# Reshaping an antibody against a DUF1798 protein

Our target was a DUF1798 domain-containing protein from Bacillaceae: MKAKILENSEKLLYITDECVRRFENDSKKKEDVDFFHEVKPAFEDAMKVMSEWKRDVLAWRDEAKPKYLFPAQIDSAEENFEQLVLQSFYKDSKAIRFKNMKQSIDYTIETVMDRLEAHSSLQ

We began with this Fv, its heavy (HC) and light (LC) chains each numbered sequentially: VH: QVQLVQSGAEVKKPGASVKVSCKASGYTFTDYDINWMRQAPGQGLEWMGWIDPSDGETTYADKFQGRVTFTLDTSISTAYMELSRLRSDDTAVYYCARPDEEPYAPFLYWGQGTLVTVSS VL: DVVMTQSPLSLPVTLGQPASISCRSSQSLTRSGGSILLHWYLQKPGQSPQLLIYLGSIRASGVPDRFSGSGSGTDFTLKISRVEAEDVGVYYCMQVLQLRFTFGQGTKLEIK

Computed backbone of the complex, before any changes:
Amino acid sequence: MKAKILENSEKLLYITDECVRRFENDSKKKEDVDFFHEVKPAFEDAMKVMSEWKRDVLAWRDEAKPKYLFPAQIDSAEENFEQLVLQSFYKDSKAIRFKNMKQSIDYTIETVMDRLEAHSSLQ
Amino acid sequence: QVQLVQSGAEVKKPGASVKVSCKASGYTFTDYDINWMRQAPGQGLEWMGWIDPSDGETTYADKFQGRVTFTLDTSISTAYMELSRLRSDDTAVYYCARPDEEPYAPFLYWGQGTLVTVSS
Amino acid sequence: DVVMTQSPLSLPVTLGQPASISCRSSQSLTRSGGSILLHWYLQKPGQSPQLLIYLGSIRASGVPDRFSGSGSGTDFTLKISRVEAEDVGVYYCMQVLQLRFTFGQGTKLEIK
């Protein structure tokens, strides 16, 4: 469970980096975005990783009770991640708001990783 | 709306103890840590420690270890800070604070402060 | 514990002019994924401290855009592009790398 959480945490950080690269570097106009061939496959793949991560993190959190890692924070990270993925294609957000959203998501993911490492060291 | 309301000002003699209360409202008390800070007159902020209302676990800053105790009464959503063996340099405004709903910011909501004066 | 060092400790500024406050940490506050574990607080005269900037650069709700935070590693800066009378107070940086939180000494901003 802990190794899988760490693996998925690293995948999620990679995906948030890809979202930033797409947001910054893709010159495609909003009306030219192909939902069925571009957005839907990327979104479904990303949300599969996030759903698995969230399930495993919440289960681990309930048992280990790590400090400063609350269920509402995990729920909010999932919601923000969903929006980050969609906004990376449609670019409806201002650049600074998009990057702030990424930072918030990454903070939560990295906090989980830190708590996992601290907990493993004590065992 | 989240609100932290602290007990009133206190005057103490050296060697005594003081107990400051922090009553929380507007949220589920056990969901968030309570942090304690102090600020001597004309000086900066100093973190004293925190208590987790869900299980009573505490962490104290090294400077206060052995003199400070954090406690709770969850039935009235109230946290307490007790500082013993008071000295004149313990004269300060004492604050409680609670983190954000997304706890990036451990001190988003602050109490109004409690002045504790230690004098002979 | 992580030591936080602010400069200057006293900052007199003319209304409408820019201000800059420096904060240095004894350890890097930047995680491998890029998260910056530093916050800025403002304590106005007679008030409790209030959150100004979190995670190095994100403005708290209601904070004007004349405030900005930047930096990485061990060096961080808070800037005010045009100082207004309501900006008077003491500014603190704080690290959240460790759950044993520590503040900088504070920078007192005054209108001269």

Every structure and binding effect I describe was predicted by computer rather than measured.

## CDR-L1 and the heavy-chain loops

The first candidate was LC R31S, in CDR-L1. The arginine formed a salt bridge with target D114, hydrogen-bonded to T111 and the Y107 backbone, and lay against E110, near the like-charged R115. The model reported impaired binding relative to the starting design, our baseline. The variant had no reliable pose, but serine was presumably too short, and lacked the charge, to sustain that network.

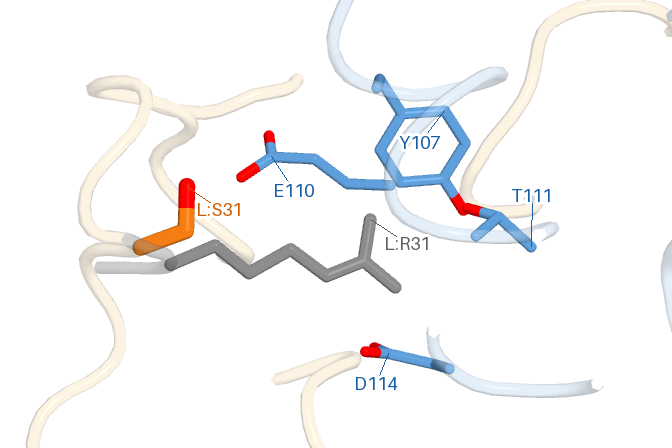
LC R31S beside target Y107, E110, T111 and D114, with the old side chain gray, the new one orange and target residues blue. Only one of the repeated predictions is pictured each time, with dashes for its possible hydrogen bonds; only those that persist from model to model count as bonds in the text.

Next came HC D52P with LC G34P. The aspartate, in CDR-H2, paired with target K67, while the glycine, in CDR-L1, just grazed target E110. With both replacements, the complex was predicted to be far less stable. No trustworthy pose emerged. Losing the salt bridge or straining either loop with proline could have been responsible.

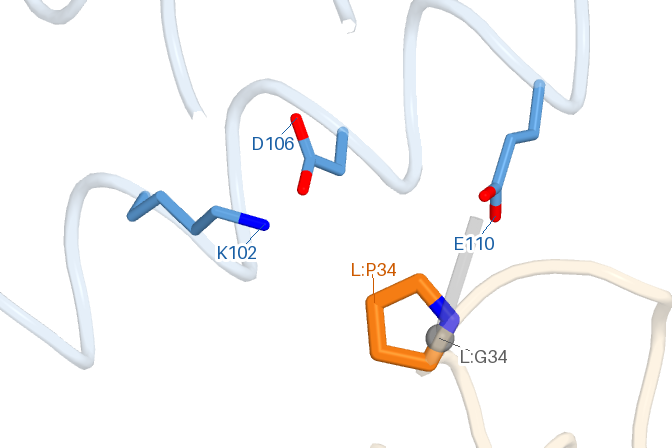
LC G34P near target K102, D106 and E110.

LC R31N returned to the arginine that paired with target D114. It was flagged as probably looser than the baseline. Its contacts were uncertain, but asparagine's neutral amide was likely a poor substitute for a long, charged side chain.

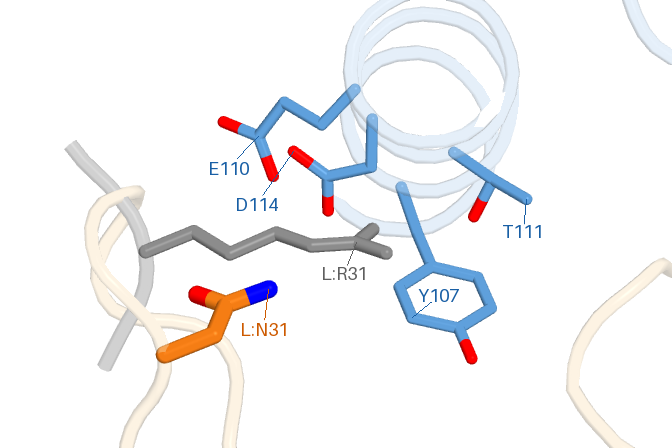
LC R31N with target Y107, E110, T111 and D114.

HC Y104R replaced a CDR-H3 ring that rested on target S104 and Y107. For this variant, binding was expected to be weaker than the baseline's. Without a dependable pose, I could only infer that this patch suited an aromatic ring better than a flexible cation.

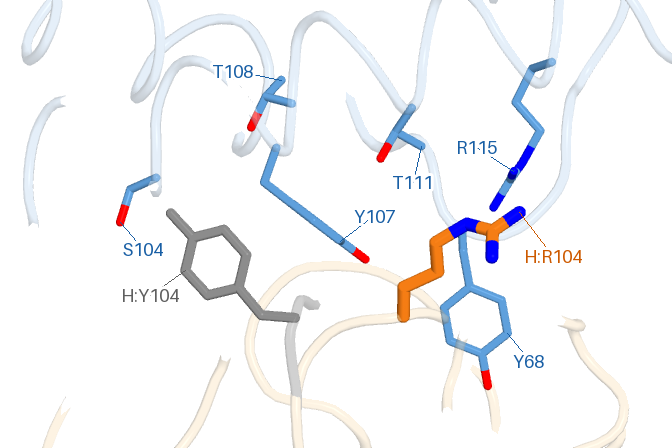
HC Y104R among target residues including S104, Y107 and T111.

LC R31H put an imidazole where arginine had reached target T111 and D114. The calculation returned greatly impaired binding. The variant could not be placed with confidence, but histidine, shorter and mostly uncharged, probably could not maintain the salt bridge.

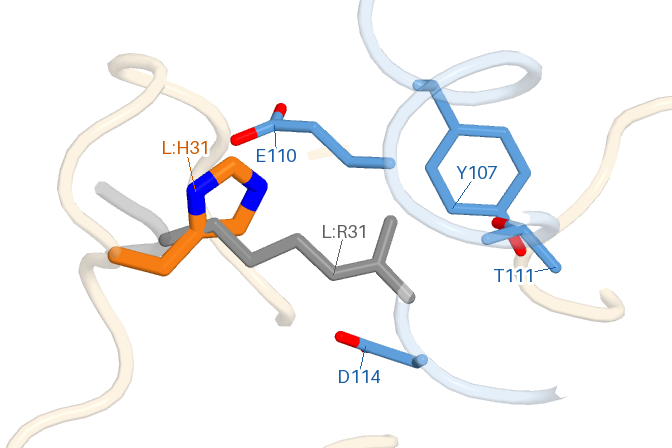
LC R31H with target Y107, E110, T111 and D114.

## Around target Y107 and K67

LC V96E changed a CDR-L3 valine that had no consistent contact with the target. With glutamate there, the modelled complex was more stable, and this became the baseline. LC E96 lay against target Y107 and hydrogen-bonded to it, plausibly supplying an acceptor that valine could not offer. Elsewhere, HC Y104 gained a hydrogen bond to the same tyrosine, while HC E102 lost one to target S76.

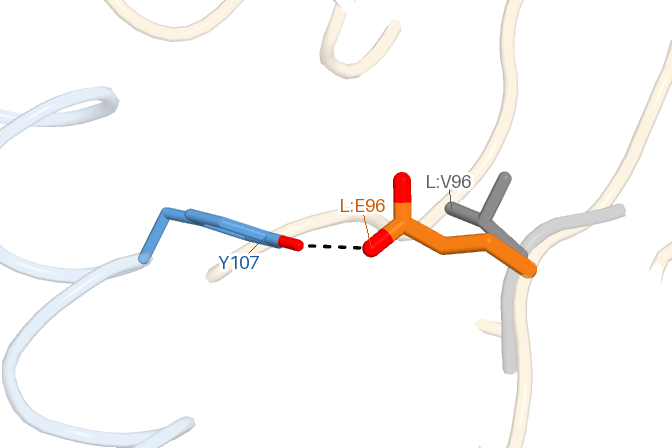
LC V96E beside target Y107.

What about LC L37D, at a CDR-L1 leucine that leaned on target Y107? The prediction marked it as probably much looser than the baseline. No convincing pose was found. My reading was that the tyrosine's ring needed a nonpolar neighbor, and that burying a carboxylate against it was costly.

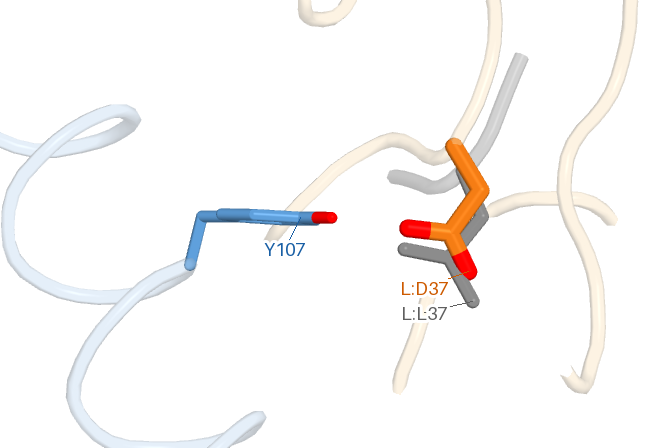
LC L37D beside target Y107.

HC D55W/E57W replaced two CDR-H2 acids, both salt-bridged to target K67. Expected binding was stronger than the baseline's, so the pair was carried forward. HC W55 spread over target R61, K65 and P66, while HC W57 rested on K67 and hydrogen-bonded to the K65 backbone. Lysine and arginine have long hydrocarbon stems, and covering these may have outweighed the lost charge pairs. Neither tryptophan could be credited alone from this candidate.

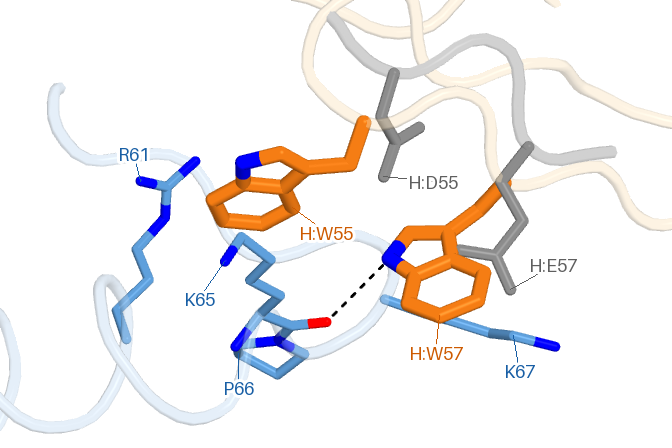
HC D55W/E57W with target R61, K65, P66 and K67.

## Within CDR-L1 and CDR-H3

LC I36N altered a CDR-L1 isoleucine with no lasting hold on the target. The model's output was severely impaired binding. Asparagine made no steady contact either, but among other shifts, HC N35 lost its hydrogen bond to target Y68 and HC P99 came away from target F70. That suggested an indirect effect on how the antibody sat.

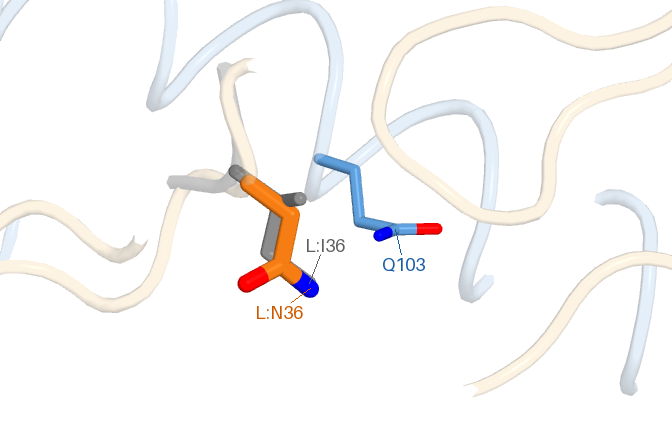
LC I36N near target Q103.

LC I36L exchanged the same isoleucine for its isomer. Given this replacement, the computed complex was far less stable than the baseline's. Leucine also found no steady partner, the same two heavy-chain contacts disappeared, and LC G34 lost its backbone hydrogen bond to target E110. Since polar and nonpolar substitutes both fared badly, isoleucine's beta-branched shape may have supported the loop.

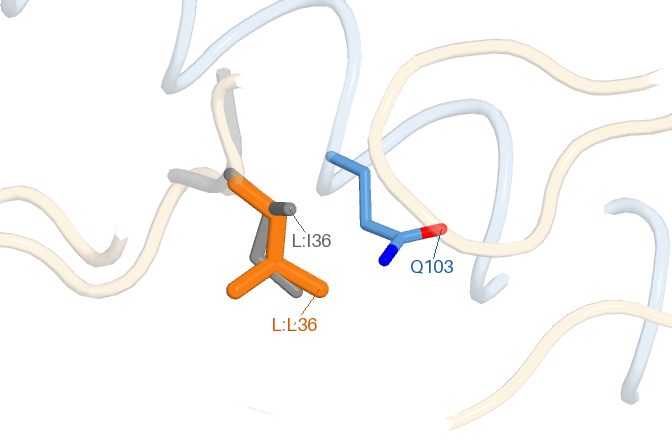
LC I36L near target Q103.

HC P103G removed a CDR-H3 proline that had touched target F70 and Q73 at the start but had no steady contact in the baseline. It was predicted to be probably tighter, and we kept it. The backbone of HC G103 hydrogen-bonded to target Y107, perhaps because glycine let the loop bend in a way proline forbade.

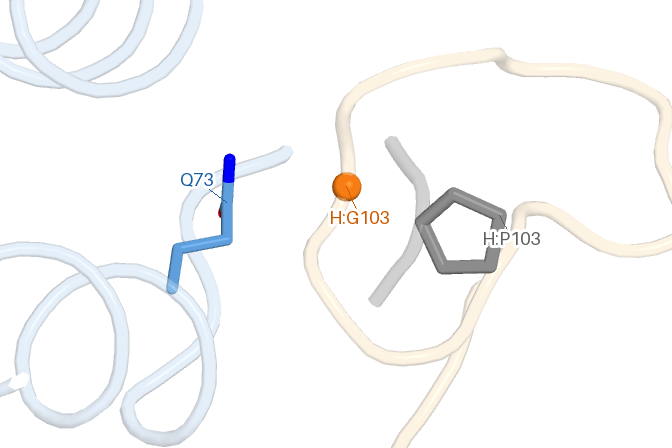
HC P103G near target Q73.

LC R31Y replaced the arginine that still engaged target Y107, E110, T111 and D114. Here binding was expected to be far weaker than the baseline's. The pose was unresolved, but tyrosine's bulk and hydroxyl apparently could not stand in for a positive charge on a flexible arm.

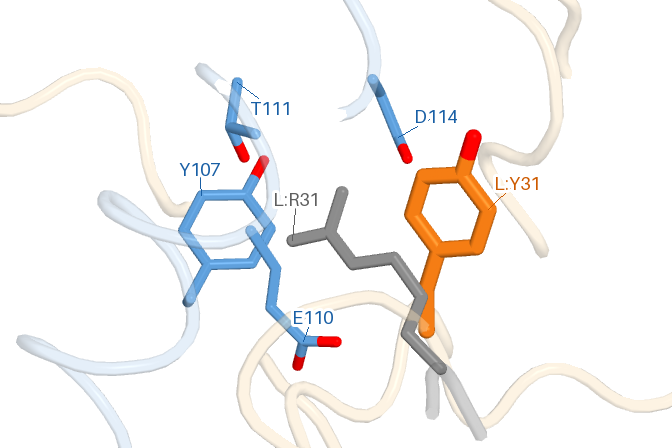
LC R31Y with target Y107, E110, T111 and D114.

## CDR-H2 and CDR-L3

HC W55D with LC E96V restored two starting residues. The tryptophan had covered target R61, K65 and P66, and the glutamate had hydrogen-bonded to target Y107. The model indicated greatly impaired binding. Neither restored residue made steady contact, and HC W57 lost its bond to the target K65 backbone, although HC D52 gained a salt bridge with target K67. Both reversions may have contributed, in unknown shares.

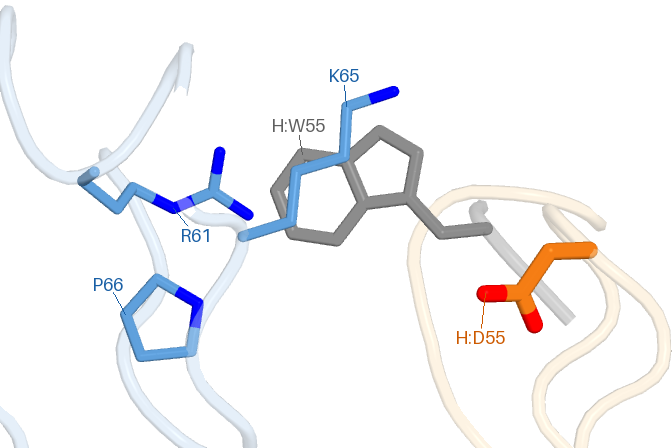
HC W55D with target R61, K65 and P66.

HC W55T changed only that tryptophan over target R61, K65 and P66. With threonine in place, the complex was predicted to be less stable, so the baseline stood. HC T55 reached only target K65, and HC W57 again lost its hydrogen bond. A small side chain seemingly could not span the patch or steady its neighbor.

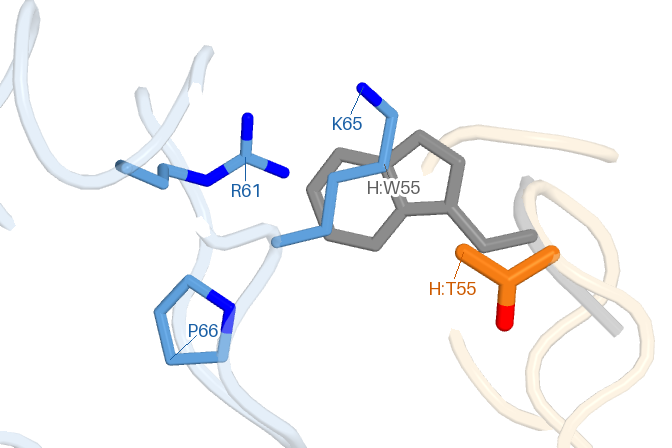
HC W55T with target R61, K65 and P66.

## The whole interface

The best design carried HC D55W/E57W/P103G and LC V96E. It had a confidently modelled interface and was predicted to bind far better than the start: VH: QVQLVQSGAEVKKPGASVKVSCKASGYTFTDYDINWMRQAPGQGLEWMGWIDPSWGWTTYADKFQGRVTFTLDTSISTAYMELSRLRSDDTAVYYCARPDEEGYAPFLYWGQGTLVTVSS VL: DVVMTQSPLSLPVTLGQPASISCRSSQSLTRSGGSILLHWYLQKPGQSPQLLIYLGSIRASGVPDRFSGSGSGTDFTLKISRVEAEDVGVYYCMQELQLRFTFGQGTKLEIK

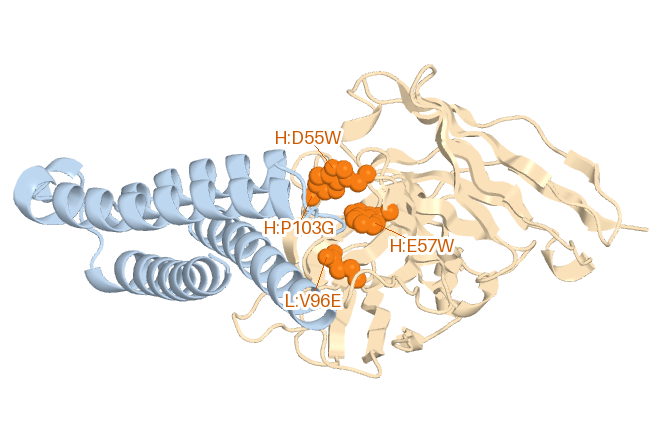
The final complex, with the target pale blue, the binder pale orange and side chains that differ from the start as orange spheres.

So what did this target want? Around target Y107, the predictions favored an aromatic ring at HC 104, nonpolar leucine at LC 37, a hydrogen-bonding glutamate at LC 96 and flexible glycine at HC 103. Over target R61 and K65 to K67, they preferred broad tryptophans at HC 55 and 57 to the original acids. Facing target T111 and D114, they favored arginine at LC 31 over every alternative tried.

They argued against shrinking HC W55, putting charge at LC 37 or HC 104, introducing prolines together at HC 52 and LC 34, and disturbing LC I36, where even leucine was poorly tolerated.